The target is a PH domain-containing protein from unclassified Okeania.

Target sequence: MTNINLPAGNLTLKLISKEPKNPRWISVFIQTDKEMIELGAEGDSDIVERFSSFLNLDIPLHEERTHIKNGVVYTTILLLSELHTAIYGIRKSGNVEIYFQNGMNLQSIATINLSQEECNVWIQKLNDLLN

Starting nanobody, numbered sequentially along the chain: EVQLVESGGGVVQPGGSLRLSCVASRIPYILPFVAWYRQTPGNQRDWLATIIFDFLIDYADSVKGRFTVSRDNAKNTVYLQMNSLRPEDTALYYCRDQVLGYWGQGTLVTVSS

Folding the sequences together gives this model.
């Protein structure tokens, strides 16, 4: 079990296995230049599956749990346990946006933009959680 | 597990209005992604409208301009305001949690002269 850093410009999404007796339970943080914000936790397989499905731009999302308008795909990536951060994604032409909001009051925590190449890097790093 | 309960259905005249409610309970968070559907006997459920938090509201062409989705986050409730109702709007109306796929039980709307 490892600590995974997913960089996006001046932000980093950090995935940390901090409990040795529960190594598959992953704490999720946003790291900025000034602070580290706890977002909650979730199982490693759910994190990897939900993020990788969204980030793989070569594979269309045709699930009932997505919404498509004018070629733009909207989906909820994950609802984290413990602090209930909502993580949702928007696929646009050639890039994605990922939004992090407090699920209890909808206050925005962070927004991340990724190019296709950055999505591929994130997918590769996410797979390290399962190994 | 989330529980969704629709209410506000009833019988109205053509040209009338109704407001449906979808109350989400048994969860500590606000439902981020909710959609409205309707179903007539012998047919599949038809999508009507989607609301995702505060950044997307979308409508099927058949109801655009007549139906409006809104939300009250303090009550964890999504509304469907239906105006200028027509006989073809007669159906069982459902809300759905689009993240986990749970459905409400439905509320019946009848538009008849």
């Amino acid at each position: 079990m490892t600590n995974i850093n997913l960089p996006a410009g001046n932000l980093t999404l950090k995935l940390i296995s901090k409990e040795p007796k529960n190594p598959r339970w992953i704490s999720v943080f946003i790291q900025t230049d000034k602070e580290m914000i706890e977002l909650g936790a979730e199982g490693d397989s759910d994190i990897v599956e939900r993020f990788s499905s969204f980030l793989n731009l070569d594979i269309p999302l045709h699930e009932e749990r997505t919404h498509i308008k004018n070629g733009v795909v909207y989906t909820t990536i994950l609802l984290l346990s413990e602090l209930h951060t909502a993580i949702y994604g928007i696929r646009k032409s050639g890039n994605v946006e990922i939004y992090f909001q407090n699920g209890m009051n909808l206050q925005s925590i962070a927004t991340i933009n990724l190019s296709q190449e950055e999505c591929n890097v994130w997918i590769q790093k996410l797979n390290d959680l399962l190994n | 597990e989330v529980q969704l309960v629709e209410s506000g259905g009833g019988v109205v005249q053509p040209g009338g209005s109704l407001r449906l409610s979808c109350v989400a309970s048994r969860i500590p968070y606000i439902l981020p992604f909710v959609a409205w559907y309707r179903q007539t006997p012998g047919n599949q459920r038809d999508w009507l409208a989607t609301i995702i938090f505060d950044f997307l509201i979308d409508y099927a062409d058949s109801v655009k301009g007549r139906f409006t989705v809104s939300r009250d986050n303090a009550k964890n409730t999504v509304y469907l305001q239906m105006n200028s109702l027509r006989p073809e709007d007669t159906a069982l109306y459902y809300c759905r949690d689009q993240v986990l796929g749970y459905w409400g039980q439905g509320t019946l709307v009848t538009v008849s002269s």

All structures and changes in binding described here are computational predictions, not measurements.

The first design makes the change D58Y in CDR2, where Asp58 hydrogen-bonds to target His67 and forms a salt bridge with Lys69. Predicted binding drops sharply. The variant cannot be placed reliably on the target, perhaps because a bulky, neutral ring fits poorly where the short carboxylate sat. The starting nanobody remains the parent sequence.

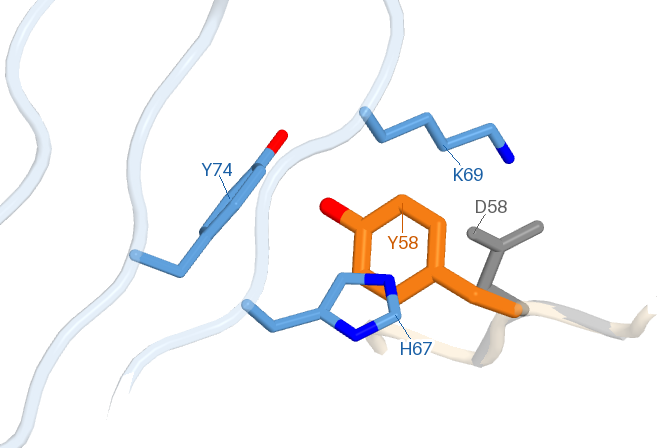
D58Y laid onto the parent's pose, with the old side chain in gray, the new one in orange and target His67, Lys69 and Tyr74 in blue. In every panel, a dashed line is a polar contact in that particular model; the text follows the consensus of the predictions, so the two can differ.

Q98R and L100R come next, both in CDR3. Gln98 hydrogen-bonds to the backbone of target Glu64, while Leu100 has no lasting contact. Swapping in the pair is predicted to make a stronger binder, and this becomes the parent sequence. Arg98 bonds to the backbone of target Glu63, Glu64 and Thr66, whereas Arg100 only grazes Leu79. A long, positive hydrogen-bond donor plausibly suits this acidic loop, although neither change is tested alone.

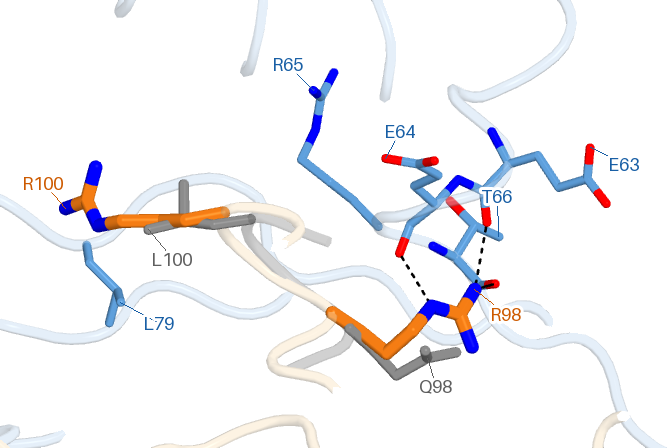
Q98R and L100R with target Glu63, Glu64, Arg65, Thr66 and Leu79.

The third design combines P28A in CDR1 with G101P in CDR3. Pro28 rests against target His84, and Gly101 brushes Glu64. With these changes, the modelled grip is much worse, so both are dropped. Ala28 meets target Met104 instead, Pro101 adds no contact, and binder Tyr29 and Phe55 lose contact with target Gly103 and Tyr99, respectively. Removing one proline and adding another may reshape either loop.

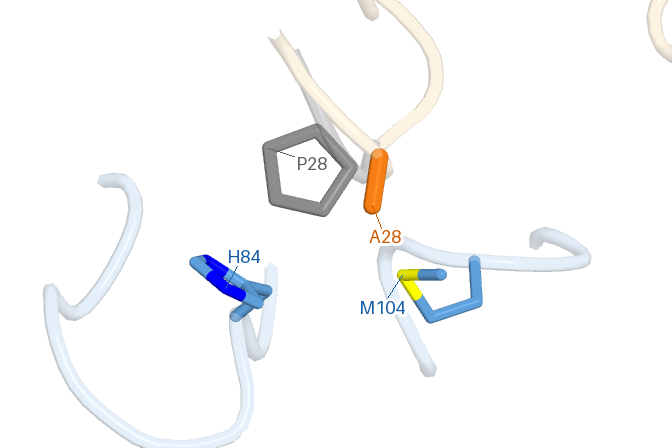
P28A with target His84 and Met104.

V99H and R100I alter CDR3, where Val99 lies against target Thr76 and Leu79, and Arg100 skims Leu79. Computed binding falls, and the parent sequence stands. His99 gains a hydrogen bond to target Thr76 and reaches Leu78, while Ile100 makes no persistent contact. These contacts do not explain the decline; the bulkier ring or the lost charge could be responsible.

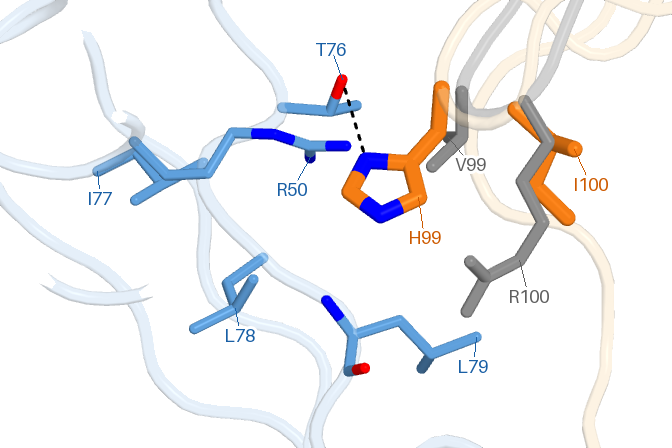
V99H and R100I with target Arg50, Thr76, Ile77, Leu78 and Leu79.

The fifth design pairs P28A with F33T in CDR1. Pro28 contacts target His84, and Phe33 covers Arg65, Thr66 and His67. The swap is expected to leave a far weaker binder and is not kept. Ala28 makes only glancing contacts, Thr33 hydrogen-bonds to target Thr76, and binder Thr50 loses its bond to target His67. A small polar residue probably cannot replace the broad aromatic surface, though P28A may share the cost.

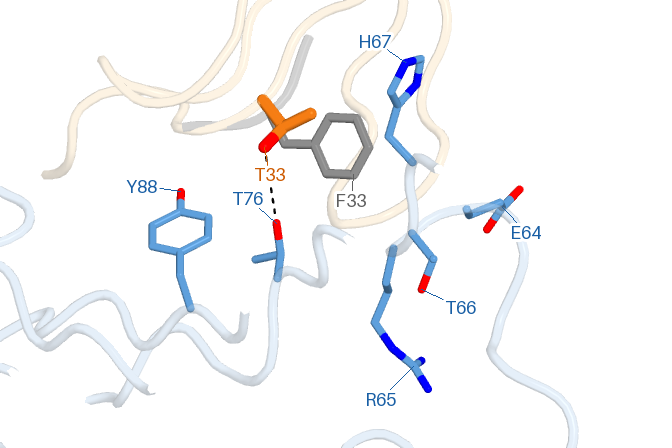
F33T with target Glu64, Arg65, Thr66, His67, Thr76 and Tyr88.

I52L and F53L fall in CDR2. Ile52 touches target Tyr74 and Tyr88, and Phe53 touches Gln101 and Leu106. With both leucines, the nanobody is predicted to grip better, and this design becomes the parent sequence. Both residues sit against target Tyr88, with Leu53 retaining Leu106. They may fit this largely hydrophobic surface more comfortably, but their contributions cannot be separated. The gain comes despite the loss of the salt bridge from binder Asp58 to target Lys69.

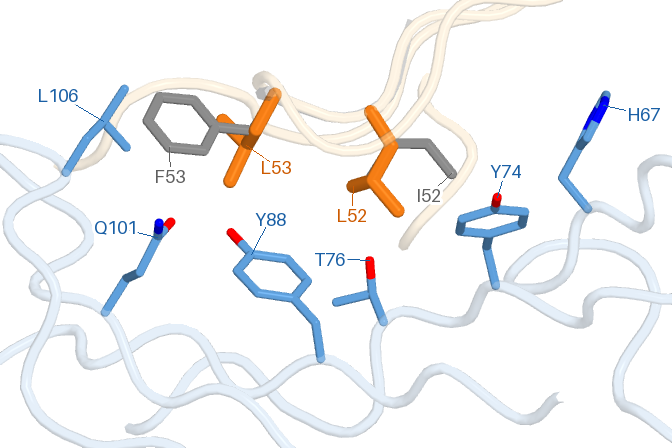
I52L and F53L with target His67, Tyr74, Thr76, Tyr88, Gln101 and Leu106.

The seventh design carries R98E and R100L. Arg98 bonds to the backbone of target Glu63, Glu64 and Thr66, and Arg100 lightly touches Glu64 and Leu79. Predicted binding drops steeply, and the arginines stay. Both new residues make only marginal contact, and binder Thr50 separates from target His67. Glutamate cannot donate the lost hydrogen bonds and is probably repelled by the acidic loop.

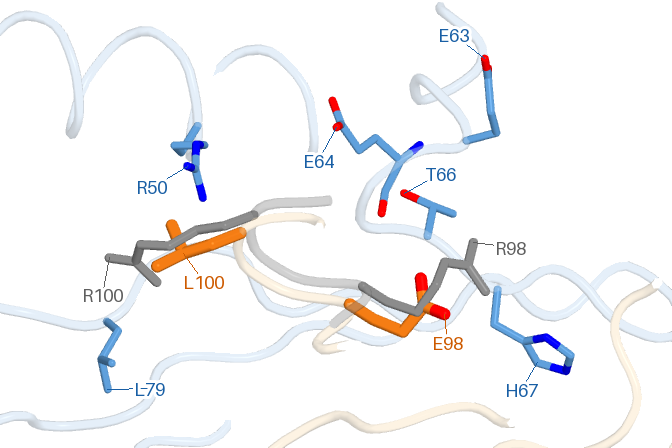
R98E and R100L with target Arg50, Glu63, Glu64, Thr66, His67 and Leu79.

I57Q changes a CDR2 residue whose backbone hydrogen-bonds to target Lys69. Swapping in glutamine gives a weaker binder in the model, so Ile57 is retained. The backbone bond persists, leaving the loss unexplained by contacts. The branched isoleucine may help hold the binder's local shape.

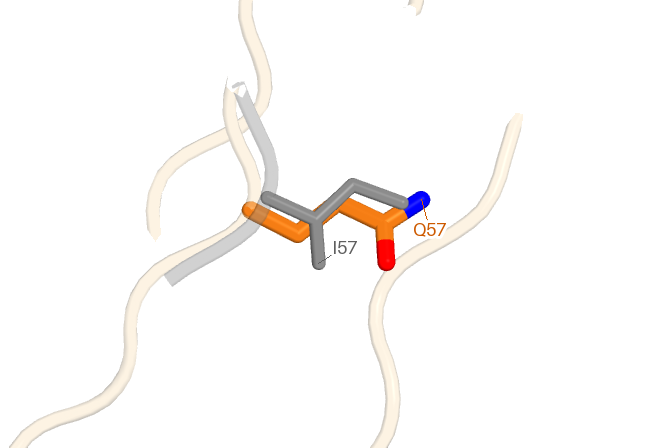
I57Q, with no target residue near enough to be drawn.

The ninth design joins D58E and R98S. Asp58 hydrogen-bonds to target His67 and touches Lys69, while Arg98 holds the backbone of Glu63, Glu64 and Thr66. The predicted grip is much worse, and neither change is adopted. No dependable binding orientation emerges. Glutamate may be too long for the site beside target His67, and serine too short to reach the acidic loop; either could explain the result.

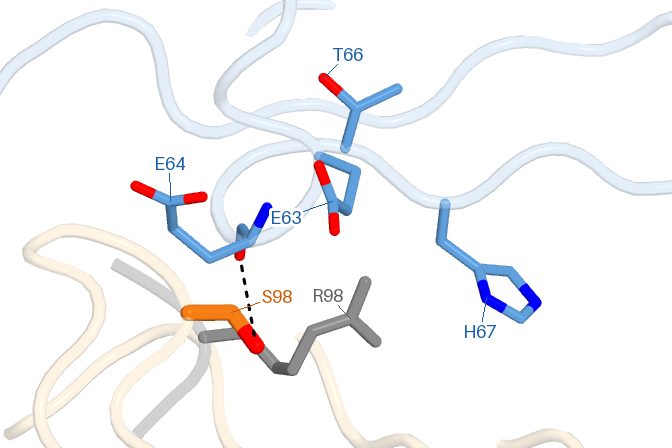
R98S with target Glu63, Glu64, Thr66 and His67.

F55V shrinks a CDR2 residue that lies across target Tyr88, Ile90 and Tyr99. Computed binding stays about level, and the parent sequence is unchanged. Val55 keeps only the contact with target Tyr88, suggesting that the ring's additional reach contributes little.

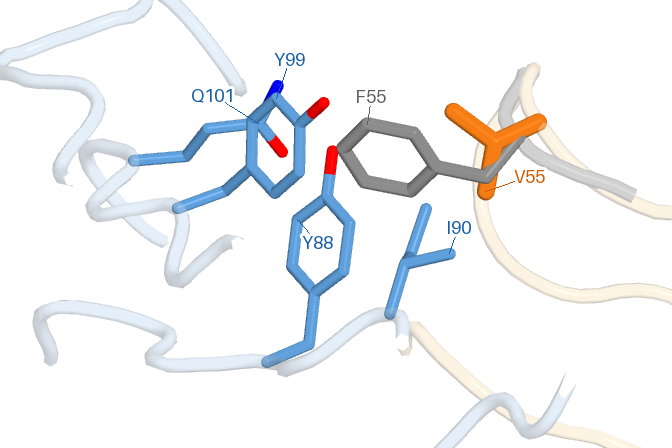
F55V with target Tyr88, Ile90, Tyr99 and Gln101.

The eleventh design combines Y29I in CDR1 with G101A. Tyr29 leans on target Leu79 and Gly103, and Gly101 grazes Glu64. The pair is expected to leave a weaker binder and is discarded. Ala101 settles against target Glu64, but Ile29 has no stable partner. Binder Pro28 leaves target His84, and binder Ile30 loses its backbone bond to target Gly103, suggesting that the tyrosine helps seat CDR1.

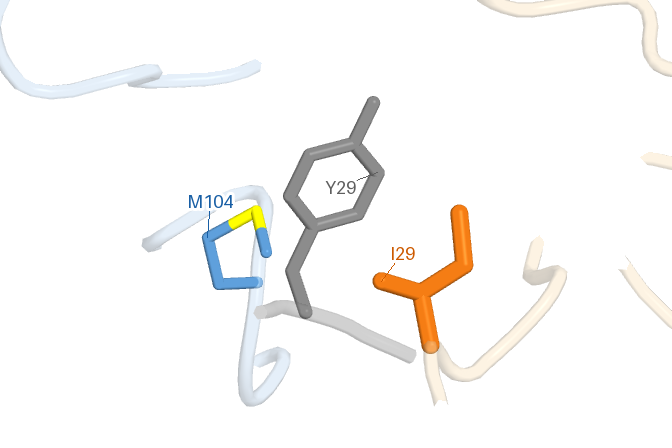
Y29I with target Met104, the old binder laid onto the new pose.

L52P and R100K replace Leu52, which contacts target Tyr88, and Arg100, which brushes Glu64 and Leu79. With them, the modelled grip is far worse, and the parent sequence is kept. Pro52 scarcely reaches target Tyr88, and Lys100 has no lasting contact. Binder Thr50 loses its bond to target His67, and binder Leu53 leaves target Leu106, consistent with proline distorting CDR2.

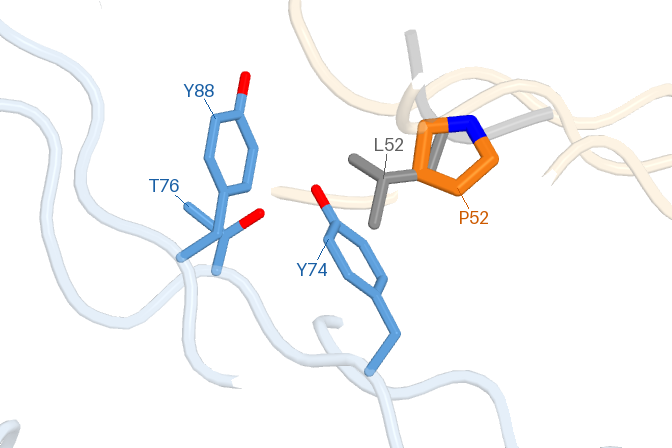
L52P with target Tyr74, Thr76 and Tyr88.

The thirteenth design pairs Y29I with R100K. Tyr29 contacts target Leu79 and Gly103, while Arg100 skims Glu64 and Leu79. Predicted binding declines, so neither is carried forward. Ile29 again lacks a steady contact, and Lys100 just reaches target Glu64. The loss in both Y29I designs points to the aromatic ring, although that change is never isolated.

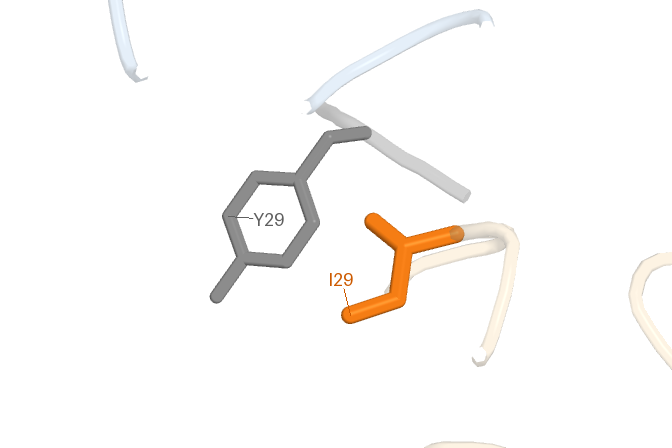
Y29I with the old binder laid onto the new pose and no target residue near enough to be drawn.

P28H and R96H affect CDR1 and CDR3. Pro28 rests on target His84, and Arg96 forms a salt bridge with Glu64. Swapping in the histidines is predicted to make a weaker binder, and both are set aside. His96 touches target Glu64 without the bridge, and His28 only brushes Met104. Binder Tyr29 loses its contacts and Ile30 its backbone bond, so lost charge and a displaced CDR1 may both contribute.

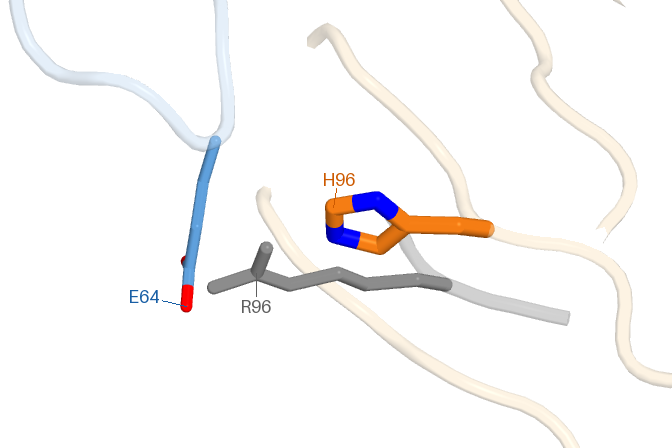
R96H with target Glu64.

The fifteenth design makes the change V99D, where Val99 lies against target Thr76 and Leu79. With aspartate, the nanobody is predicted to grip better, and the change is kept. Asp99 hydrogen-bonds to target Thr76 and Tyr88 while retaining contact with Leu79. A compact carboxylate appears well placed to accept bonds from both hydroxyls, whereas the earlier His99 bonded only to Thr76.

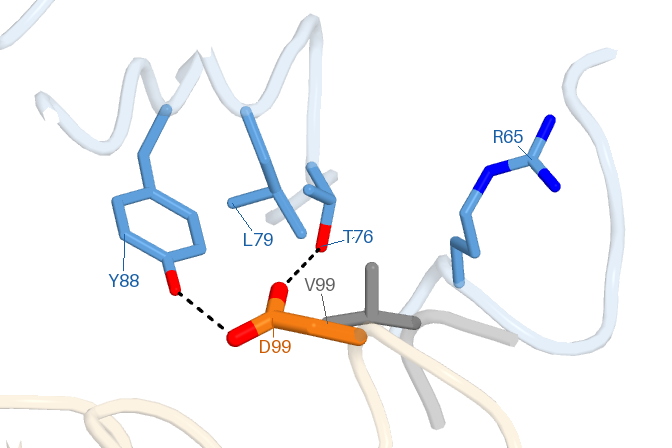
V99D with target Arg65, Thr76, Leu79 and Tyr88.

This design is the best overall. It carries I52L, F53L, Q98R, V99D and L100R, has a confidently modelled interface, and is predicted to bind far better than the starting nanobody.

Final sequence: EVQLVESGGGVVQPGGSLRLSCVASRIPYILPFVAWYRQTPGNQRDWLATILLDFLIDYADSVKGRFTVSRDNAKNTVYLQMNSLRPEDTALYYCRDRDRGYWGQGTLVTVSS

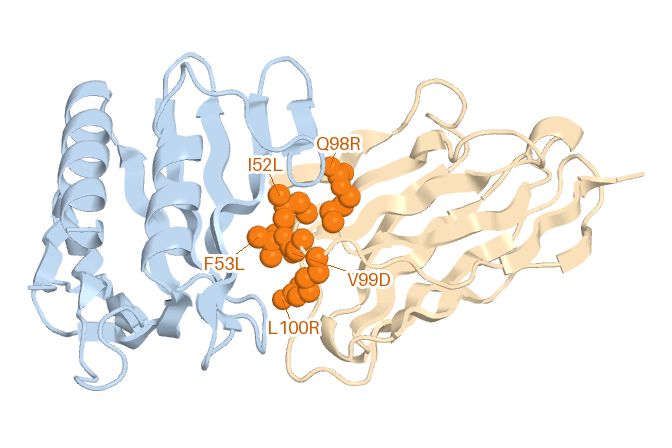
The final complex, with the target in pale blue, the binder in pale orange and side chains that differ from the start as orange spheres.

Against this target, the predictions favor a CDR3 with Arg96 and Arg98 facing the acidic loop around target Glu64, and Asp99 accepting hydrogen bonds from target Thr76 and Tyr88. Arg100 is also preferred, though its contact is slight. In CDR2, they favor leucines at 52 and 53 against target Tyr88, isoleucine at 57, and the short polar Thr50 and Asp58 bonded to target His67; position 55 tolerates a smaller hydrophobic residue. In CDR1, they favor keeping Pro28, the aromatic Tyr29 and Phe33, and the backbone bond from Ile30 to target Gly103. They disfavor larger residues at 58, acidic or short residues at 98, and new prolines at 52 or 101, although most of this evidence comes from paired changes.